Scientist: This site is a chemical patchwork. The target, a YCII-related domain protein from Actinomycetota, shows helices lined with glutamate and aspartate, loops carrying glycine and arginine, and a small greasy patch. A binder meets both signs of charge and bare backbone at once, so which side chain belongs where? The binder is a nanobody, and numbering runs straight along each chain.

Target sequence: MFLLRATYNRPIEEVDQLLEGHKAWIMKNFDEGRILLTARQVPLTGGIILARGESAEEMWAMLEEDPFKSSGMADYEVLEYAPVRAAEGVEGLLED
Starting nanobody sequence: QVQLVESGGGSVQPGESLRLSCQASGRDFSSYSMAWYRQAPGKQRELVARILPSGSTIYGDSAWGRFTISRDNTRNTVYLQMTSLNVEDTAVYYCNGRLYPKNLSVRPEKYWGRGTQVTVSS

Co-folded model of the target and the binder:
Amino acid sequence: MFLLRATYNRPIEEVDQLLEGHKAWIMKNFDEGRILLTARQVPLTGGIILARGESAEEMWAMLEEDPFKSSGMADYEVLEYAPVRAAEGVEGLLED
Amino acid sequence: QVQLVESGGGSVQPGESLRLSCQASGRDFSSYSMAWYRQAPGKQRELVARILPSGSTIYGDSAWGRFTISRDNTRNTVYLQMTSLNVEDTAVYYCNGRLYPKNLSVRPEKYWGRGTQVTVSS
Repeated sequence: MFLLRATYNRPIEEVDQLLEGHKAWIMKNFDEGRILLTARQVPLTGGIILARGESAEEMWAMLEEDPFKSSGMADYEVLEYAPVRAAEGVEGLLED
Repeated sequence: QVQLVESGGGSVQPGESLRLSCQASGRDFSSYSMAWYRQAPGKQRELVARILPSGSTIYGDSAWGRFTISRDNTRNTVYLQMTSLNVEDTAVYYCNGRLYPKNLSVRPEKYWGRGTQVTVSS
């Protein structure tokens, strides 16, 4: 389980210019079952992505296809978590 | 439910090439994220290459530019074409399969093959 935390390097008005490409990248990875959740930070200085994969290397490869990352508009952190408990109905968040 | 069988390993000299194959048995191969990992004696297992259901590929640092992963969904097979082999590529190579169901009440699936030995020596 990975938490991908984005921090914007530029004003939100400039970030919004890449939003369509960013959304397309998100939807592709949702369809592949790799992204589970995206959320905006409040106040809006960035966001998070909750993702599944085998390694941080896989996450960095996925992020290089994100227009926010490849343009330098946002910096990412990749944090790995081993899920311990999940609510009923979302047990699929648990991994070996 | 899914079994993975690697083949194509063997002994070669530095600079030579090998092609590894992994045959998957079971259903829905095209939905699996397929990968090659390797483990040398005394080292941790590391990613060599991954190919997603979309055909997108991810390469580990050691494989960059020398190795190519591909898949044939009609034959339920994933390949690793290795070129310019060197002694540091000596390892057991493992096939891996992962399925990430969109239904979050279902756990992800993970399968490993038994491995195939690759030995590079002069």

Colleague: Shapes and binding changes alike are what a computational model predicts, not what anyone has observed. In the starting model, the nanobody's CDR2 loop sets Arg50 against target Glu58 and Leu52 against target Arg34. Its long CDR3 loop reaches target Glu54, Gly92 and the chain's end.

Scientist: Evaluate serine 56 to lysine in CDR2 with tyrosine 100 to alanine in CDR3: better binder, worse binder, or equivalent?

Colleague: Worse binder, by a large predicted margin. In the starting design, Tyr100 packs against target Gly33, Arg52 and Gly53 and hydrogen-bonds to Glu54, while Ser56 only grazes Lys28. The model cannot place this variant with confidence, so its new contacts are unknown. Alanine has neither ring nor hydroxyl, which probably hurts, but the lysine came along too, so the blame stays shared.

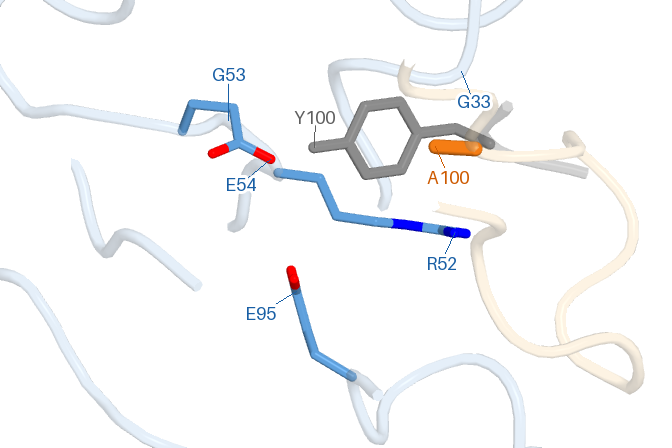
Close-up of tyrosine 100 to alanine, old side chain gray, new one orange, and target residues Gly33, Arg52, Gly53, Glu54 and Glu95 blue. These views use one predicted model apiece and draw its polar contacts as dashes; the description keeps to bonds found in a majority of the models.

Scientist: Up, down, or flat: binding after serine 56 to arginine, arginine 98 to tyrosine, serine 105 to alanine and valine 106 to isoleucine, the last three in CDR3?

Colleague: Down, plainly, in the prediction. Arg98 packs on target Glu54 and forms salt bridges with Glu54 and Glu95; Ser105 rests on Gly89, and Val106 lightly touches Gly92. What replaces these is unclear, because the modelled pose is uncertain. Tyrosine carries no positive charge to offer the two glutamates, a likely cost, though four mutations arrive together.

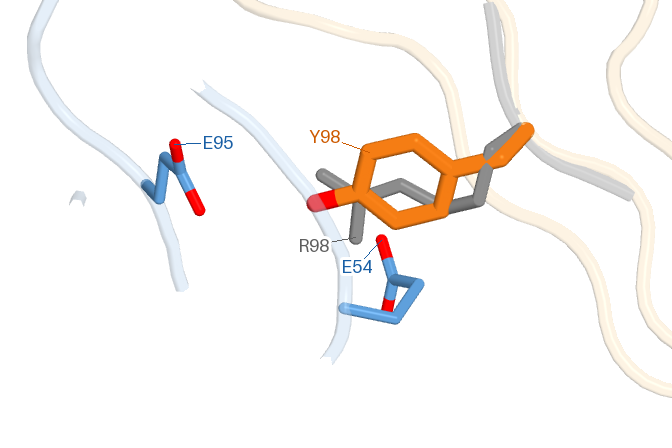
Close-up of arginine 98 to tyrosine, the variant laid onto the earlier design's pose, with target residues Glu54 and Glu95.

Scientist: Assuming the variant with serine 56 to glutamate, tyrosine 100 to phenylalanine, proline 108 to methionine and lysine 110 to methionine were built, would it beat the best design so far at binding the target?

Colleague: Probably not; it is predicted to fall far short. Phenylalanine keeps the ring of Tyr100 but lacks the hydroxyl that can hydrogen-bond to target Glu54. Pro108 packs on Gly92, and Lys110 lies lightly against Glu54 and Asp96. The model settles on no reliable arrangement for the variant, so the share of each mutation can't be separated.

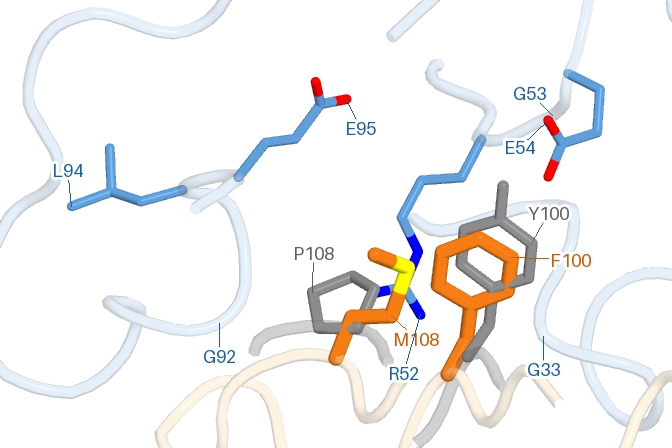
Close-up of tyrosine 100 to phenylalanine and proline 108 to methionine, with target residues Gly33, Arg52, Gly53, Glu54, Gly92, Leu94 and Glu95.

Scientist: How do leucine 104 to phenylalanine and arginine 107 to serine, both in CDR3, alter the way the binder recognises the target?

Colleague: Recognition worsens, plainly, by the prediction. Leu104 packs on target Val90 while its backbone pairs with the backbone of Glu91 and Gly92; Arg107 packs on Leu94. The new contacts can't be read from so unsure a model. Serine is much shorter than arginine and may leave Leu94 less covered, but the bulkier phenylalanine could matter as much.

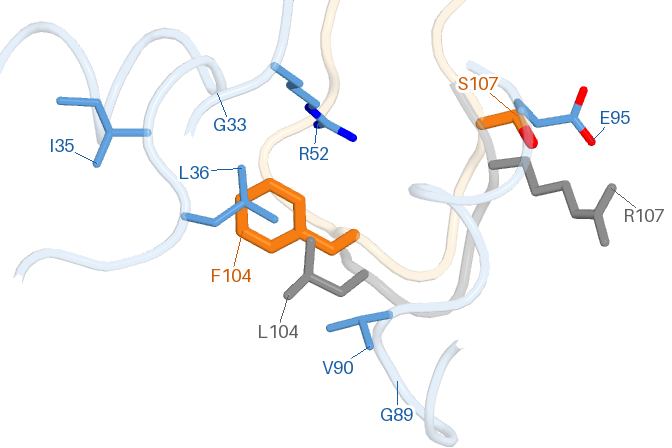
Close-up of leucine 104 to phenylalanine and arginine 107 to serine, with target residues Gly33, Ile35, Leu36, Arg52, Gly89, Val90 and Glu95.

Scientist: Which direction does the affinity for the target move with arginine 50 to lysine, arginine 98 to tyrosine, serine 105 to asparagine and arginine 107 to valine?

Colleague: Downward, and far, according to the model. The starting design is still the reference: Arg50 bridges target Glu58, Arg98 bridges Glu54 and Glu95, Ser105 packs on Gly89, and Arg107 on Leu94. Lysine preserves the charge at 50, but two other arginines become neutral, which probably suits this acidic surface poorly. No trustworthy pose shows which loss counts most.

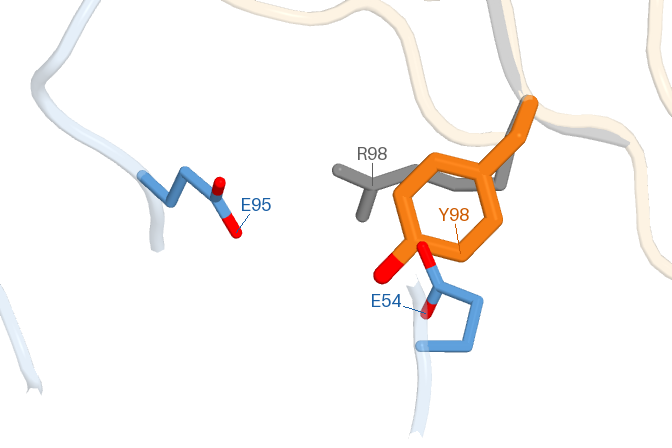
Close-up of arginine 98 to tyrosine, the variant laid onto the earlier design's pose, with target residues Glu54 and Glu95.

Scientist: Evaluate tyrosine 100 to proline with proline 108 to isoleucine: better binder, worse binder, or equivalent?

Colleague: Worse binder, with a large predicted drop. Proline 100 has no aromatic ring to cover target Gly33, Arg52 and Gly53, and no hydroxyl for Glu54; that is a plausible reason. Isoleucine also replaces the Pro108 that packs on Gly92, and the variant's placement is too uncertain to divide the effect.

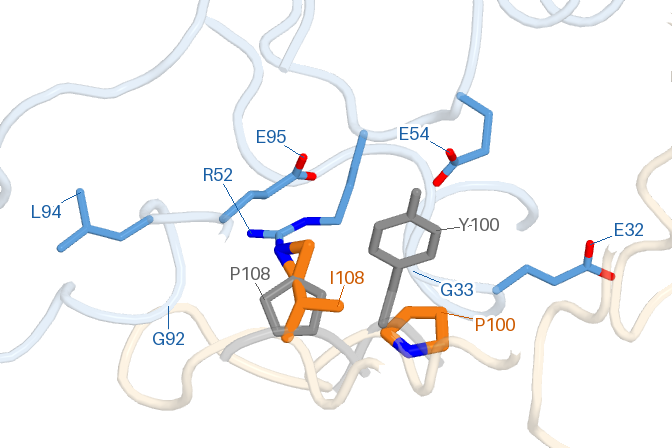
Close-up of tyrosine 100 to proline and proline 108 to isoleucine, with target residues Glu32, Gly33, Arg52, Glu54, Gly92, Leu94 and Glu95.

Scientist: Up, down, or flat: binding after arginine 98 to lysine, proline 101 to arginine, serine 105 to alanine and proline 108 to aspartate, all in CDR3?

Colleague: Flat; the model expects about the same binding, so the starting design remains the reference. Lys98 keeps the salt bridge to target Glu54 but not the one to Glu95. Arg101 retains its backbone hydrogen bond to Arg52, and Ala105 still packs on Gly89, now with backbone pairing. Asp108 leaves Gly92 for a salt bridge with Arg52, a sensible match of opposite charges. Meanwhile Tyr100 loses its hydrogen bond to Glu54, so gains and losses may roughly cancel.

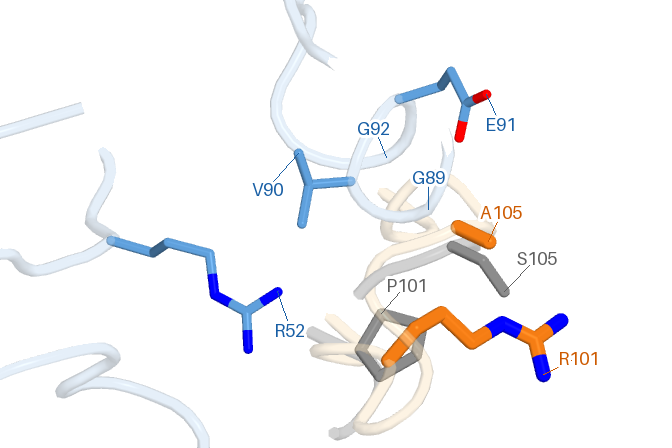
Close-up of serine 105 to alanine and proline 101 to arginine, with target residues Arg52, Gly89, Val90, Glu91 and Gly92.

Scientist: Assuming the variant with arginine 50 to lysine and leucine 104 to glutamate were built, would it beat the best design so far at binding the target?

Colleague: Probably not; the predicted shortfall is large. Leu104 packs on target Val90, next to Glu91. Glutamate would bring a negative charge to a greasy contact with an acid nearby, which likely suits it badly. Lysine 50 still has the charge to face Glu58, but the pose is unresolved and neither mutation is tested alone.

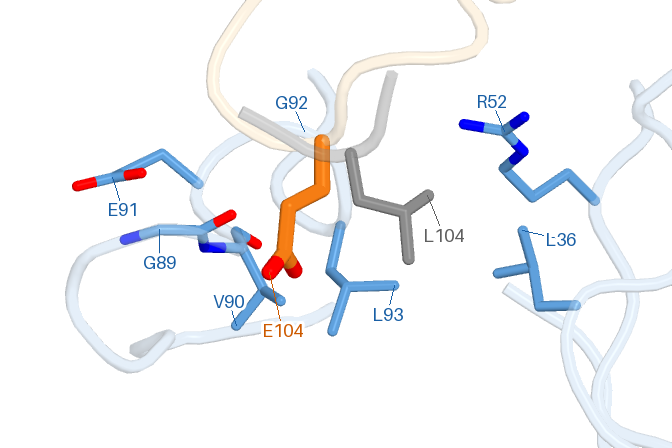
Close-up of leucine 104 to glutamate, the variant laid onto the earlier design's pose, with target residues Leu36, Arg52, Gly89, Val90, Glu91, Gly92 and Leu93.

Scientist: How do leucine 52 to lysine, serine 56 to tyrosine, arginine 98 to tyrosine and leucine 104 to lysine alter the way the binder recognises the target?

Colleague: Recognition worsens greatly, the model predicts. Leu52 packs on target Arg34, so a lysine there puts like charges near each other, a probable penalty. The variant also gives up Arg98, which bridges Glu54 and Glu95, and Leu104, which packs on Val90. With no dependable pose and four mutations at once, the damage can't be apportioned.

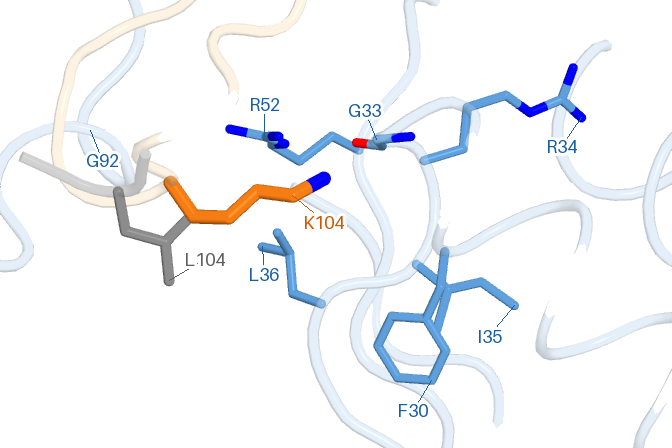
Close-up of leucine 104 to lysine, the variant laid onto the earlier design's pose, with target residues Phe30, Gly33, Arg34, Ile35, Leu36, Arg52 and Gly92.

Scientist: Which direction does the affinity for the target move with serine 54 to isoleucine, serine 56 to aspartate, leucine 104 to methionine and proline 108 to threonine?

Colleague: Downward, by a wide predicted margin. Ser54, in CDR2, lies lightly against target Glu32, and isoleucine's side chain can't hydrogen-bond there. Methionine 104 is greasy like the leucine it replaces, so loss of greasiness at that position doesn't explain the fall. The model gives no firm contacts for the variant, and the cause stays open.

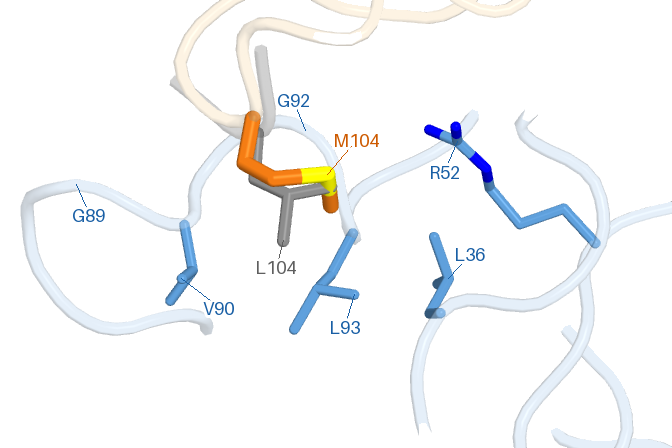
Close-up of leucine 104 to methionine, with target residues Leu36, Arg52, Gly89, Val90, Gly92 and Leu93.

Scientist: Evaluate arginine 50 to leucine with proline 108 to serine: better binder, worse binder, or equivalent?

Colleague: Better binder, by a large predicted margin, so both mutations carry forward. The contacts don't readily explain it. Leu50 packs on target Glu58 but gives up Arg50's salt bridge, and Ser108 merely grazes Gly92, where proline packed. Elsewhere, binder Tyr37 gains contact with Glu54 and Ser55, including a hydrogen bond to Ser55, while Tyr100 loses its hydrogen bond to Glu54. Which mutation helps is unresolved.

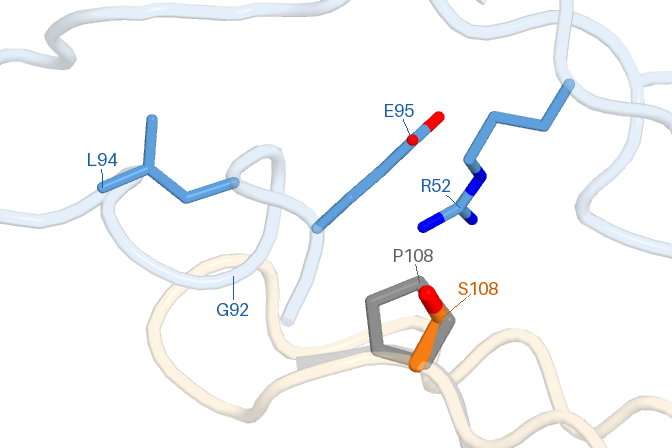
Close-up of proline 108 to serine, with target residues Arg52, Gly92, Leu94 and Glu95.

Scientist: Starting from that design, up, down, or flat: binding after tyrosine 59 to arginine in CDR2, with leucine 104 to histidine, valine 106 to arginine and serine 108 to tryptophan in CDR3?

Colleague: Down, and steeply, in the prediction. In the best design so far, Leu104 packs on target Leu36 and Val90, and its backbone pairs with Gly92. Histidine is more polar and probably fits that greasy pair less well. Tyr59 grazes Ala61, while Val106 and Ser108 graze Gly92; how their replacements sit is unknown, as the pose is not reliable.

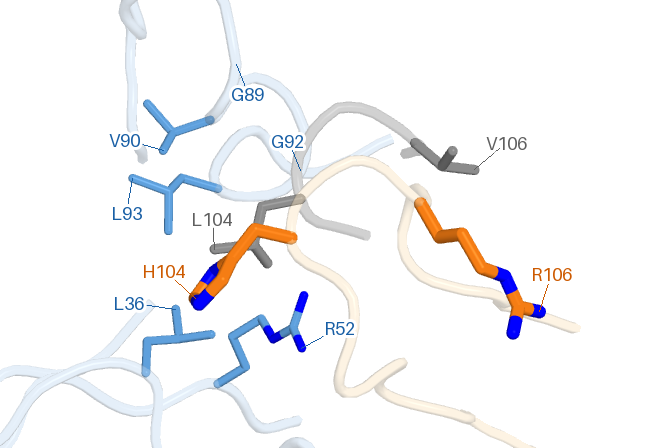
Close-up of leucine 104 to histidine and valine 106 to arginine, with target residues Leu36, Arg52, Gly89, Val90, Gly92 and Leu93.

Scientist: Assuming the variant with leucine 52 to phenylalanine, isoleucine 58 to valine, valine 106 to glycine and lysine 110 to arginine were built, would it beat the best design so far at binding the target?

Colleague: Probably not; it is expected to fall far short, even though the mutated residues hold their contacts. Phe52 still packs on target Glu32 and Arg34, Val58 on Ala61 and now Glu65, and Arg110 keeps the salt bridge with Glu54. The visible loss is nearby: Ser105 no longer packs on or pairs with Gly89. That may contribute, but which mutation causes it is unclear.

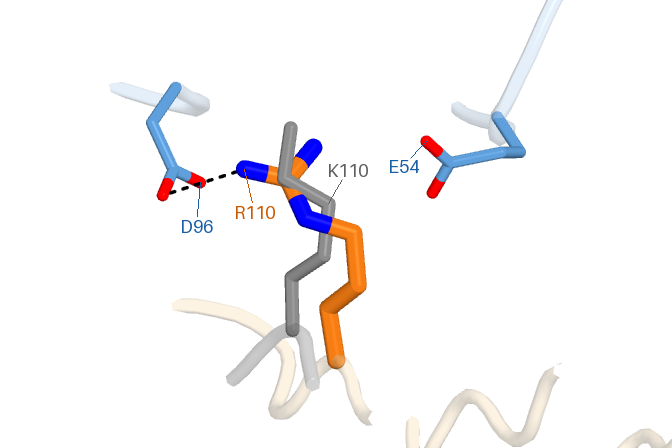
Close-up of lysine 110 to arginine, with target residues Glu54 and Asp96.

Scientist: How do arginine 98 to tyrosine and serine 105 to tyrosine alter the way the binder recognises the target?

Colleague: Recognition worsens sharply, by the prediction. Arg98 now bridges target Glu58; Tyr98 packs on Glu54 and Glu58 and hydrogen-bonds to Glu58, yet has no positive charge. Ser105 packs on Gly89 and pairs with its backbone, and Tyr105 loses both contacts, perhaps because it is far larger. The two effects remain entangled.

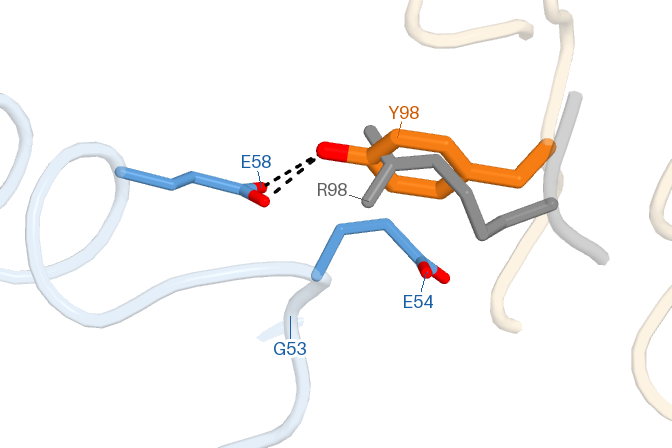
Close-up of arginine 98 to tyrosine, with target residues Gly53, Glu54 and Glu58.

Scientist: Which direction does the affinity for the target move with leucine 52 to tyrosine and valine 106 to threonine?

Colleague: Downward, plainly, in the model, and the contacts don't explain why. Tyr52 still packs on target Glu32 and Arg34 and adds a hydrogen bond to Arg34. Thr106 grazes Gly92 just as valine does. Ile58 even gains contact with Met62, though Arg107 drops a hydrogen bond to the backbone of Glu95.

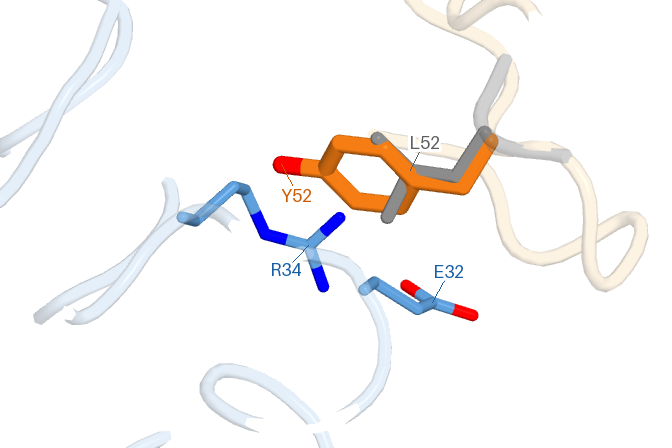
Close-up of leucine 52 to tyrosine, with target residues Glu32 and Arg34.

Scientist: Evaluate serine 54 to lysine with asparagine 96 to threonine: better binder, worse binder, or equivalent?

Colleague: Worse binder, by a plain predicted margin. Ser54 hydrogen-bonds to target Glu32; Lys54 only skims it, so opposite charge alone doesn't secure a contact here. Thr96 gives up Asn96's faint touch on Glu54, and Tyr37 loses its packing on Ser55 and Glu58. Losing the serine's hydrogen bond may be part of the cost, but the pair isn't separated.

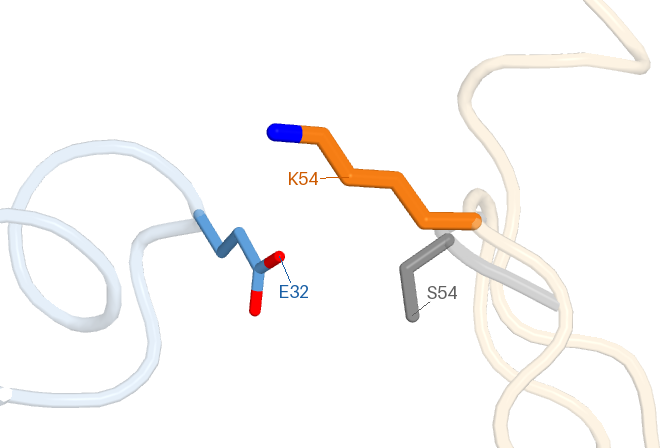
Close-up of serine 54 to lysine, the old binder laid onto the new pose, with target residue Glu32.

Scientist: Up, down, or flat: binding after leucine 50 to arginine, which restores the starting residue, with leucine 52 to phenylalanine, lysine 102 to arginine and leucine 104 to glycine?

Colleague: Down, plainly, the model predicts, despite new salt bridges from Arg50 to target Glu58 and from Arg102 to Asp31. Phe52 holds on to Glu32 and Arg34. Gly104 keeps the backbone pairing with Gly92 but, having no side chain, loses the packing on Leu36 and Val90. That loss plausibly outweighs the added charge pairs, though no single mutation is isolated.

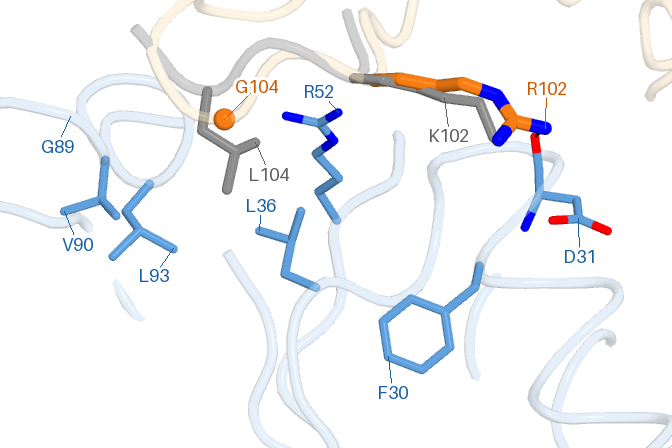
Close-up of leucine 104 to glycine and lysine 102 to arginine, with target residues Phe30, Asp31, Leu36, Arg52, Gly89, Val90 and Leu93.

Scientist: Assuming the variant with leucine 52 to tyrosine, proline 53 to serine, valine 106 to threonine and glutamate 109 to aspartate were built, would it beat the best design so far at binding the target?

Colleague: Most likely, yes; the predicted gain is plain, and all four mutations carry forward. Tyr52 now packs on target Lys28, Asn29, Glu32 and Arg34 and hydrogen-bonds to Asn29. Ser53 hydrogen-bonds to Glu32 through both side chain and backbone, where Pro53 had no steady contact. Tyrosine 52 and threonine 106 fell short as a pair, so the difference lies with serine 53, aspartate 109 or both. Serine's polarity is the likelier reason, since residue 109 touches nothing steadily before or after.

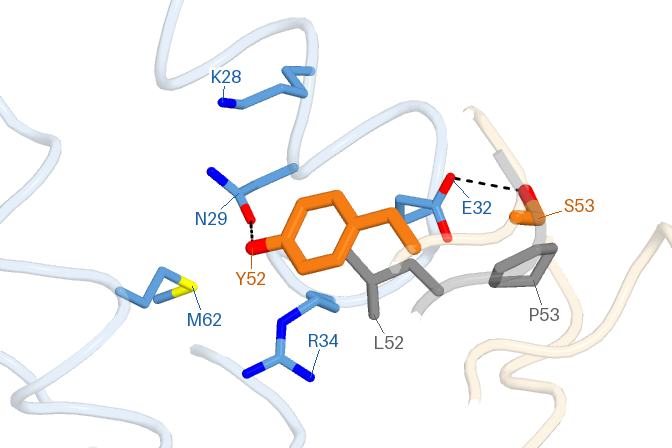
Close-up of leucine 52 to tyrosine and proline 53 to serine, with target residues Lys28, Asn29, Glu32, Arg34 and Met62.

Scientist: Now on that design, how do serine 56 to glutamate and arginine 107 to tryptophan alter the way the binder recognises the target?

Colleague: Recognition worsens greatly, according to the prediction, and neither mutation is kept. Arg107 packs on target Gly92 and forms a salt bridge with Asp96; tryptophan has no charge to replace that bridge, a probable cost. Ser56 only brushes Lys28. The variant has no dependable pose, so glutamate 56 may share the blame.

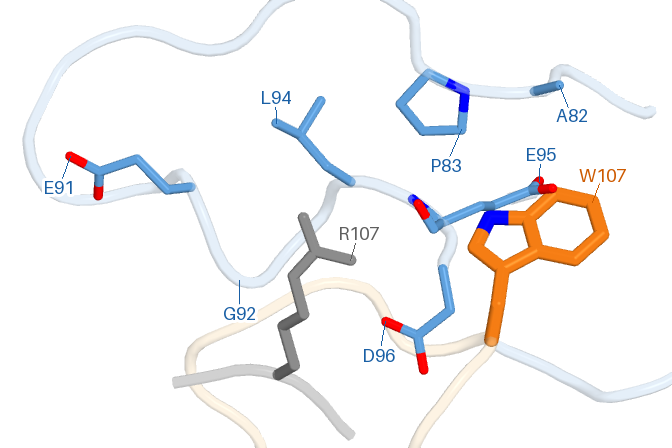
Close-up of arginine 107 to tryptophan, the variant laid onto the earlier design's pose, with target residues Ala82, Pro83, Glu91, Gly92, Leu94, Glu95 and Asp96.

Scientist: So which design ends up best overall?

Colleague: The one with leucine 50, tyrosine 52, serine 53, threonine 106, serine 108 and aspartate 109. It is predicted to bind far better than the start.

Final nanobody sequence: QVQLVESGGGSVQPGESLRLSCQASGRDFSSYSMAWYRQAPGKQRELVALIYSSGSTIYGDSAWGRFTISRDNTRNTVYLQMTSLNVEDTAVYYCNGRLYPKNLSTRSDKYWGRGTQVTVSS

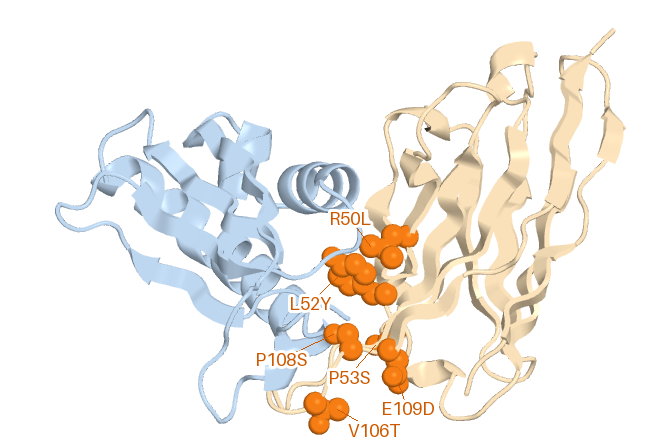
The whole final complex, target pale blue and binder pale orange, with the side chains that differ from the start as orange spheres.

Scientist: What does this target want from a binder, then?

Colleague: The predictions favor a polar CDR2 tip against the helix around target Glu32: Tyr52, Ser53 and Ser54 together. Tyrosine 52 isn't enough without the changes at 53 and 109. Behind the tip, leucine 50 looks preferable to arginine or lysine, though it was never tested alone.

In CDR3, position 98 wants a positive charge facing Glu54 and Glu58: lysine appears in a variant that holds level, while tyrosine appears only in ones that fall. Arg107, near Asp96, and Lys110, near Glu54, also look worth keeping. Tyr100 covers the glycines and Arg52, and alanine, phenylalanine and proline all coincide with large losses.

Leu104 fills the greasy spot at Leu36 and Val90; six different replacements all accompany losses, always with other mutations present. Position 105 should stay small beside Gly89: serine works, and alanine has a mixed record. At 108, serine and aspartate are tolerated, while bulky methionine, isoleucine and tryptophan are best avoided.

Scientist: And charge in general?

Colleague: Place it, don't scatter it. Added salt bridges didn't rescue a variant that lost leucine 104, and lysine 54 barely met its glutamate. Position 56 stays an open question, because every change there came with others.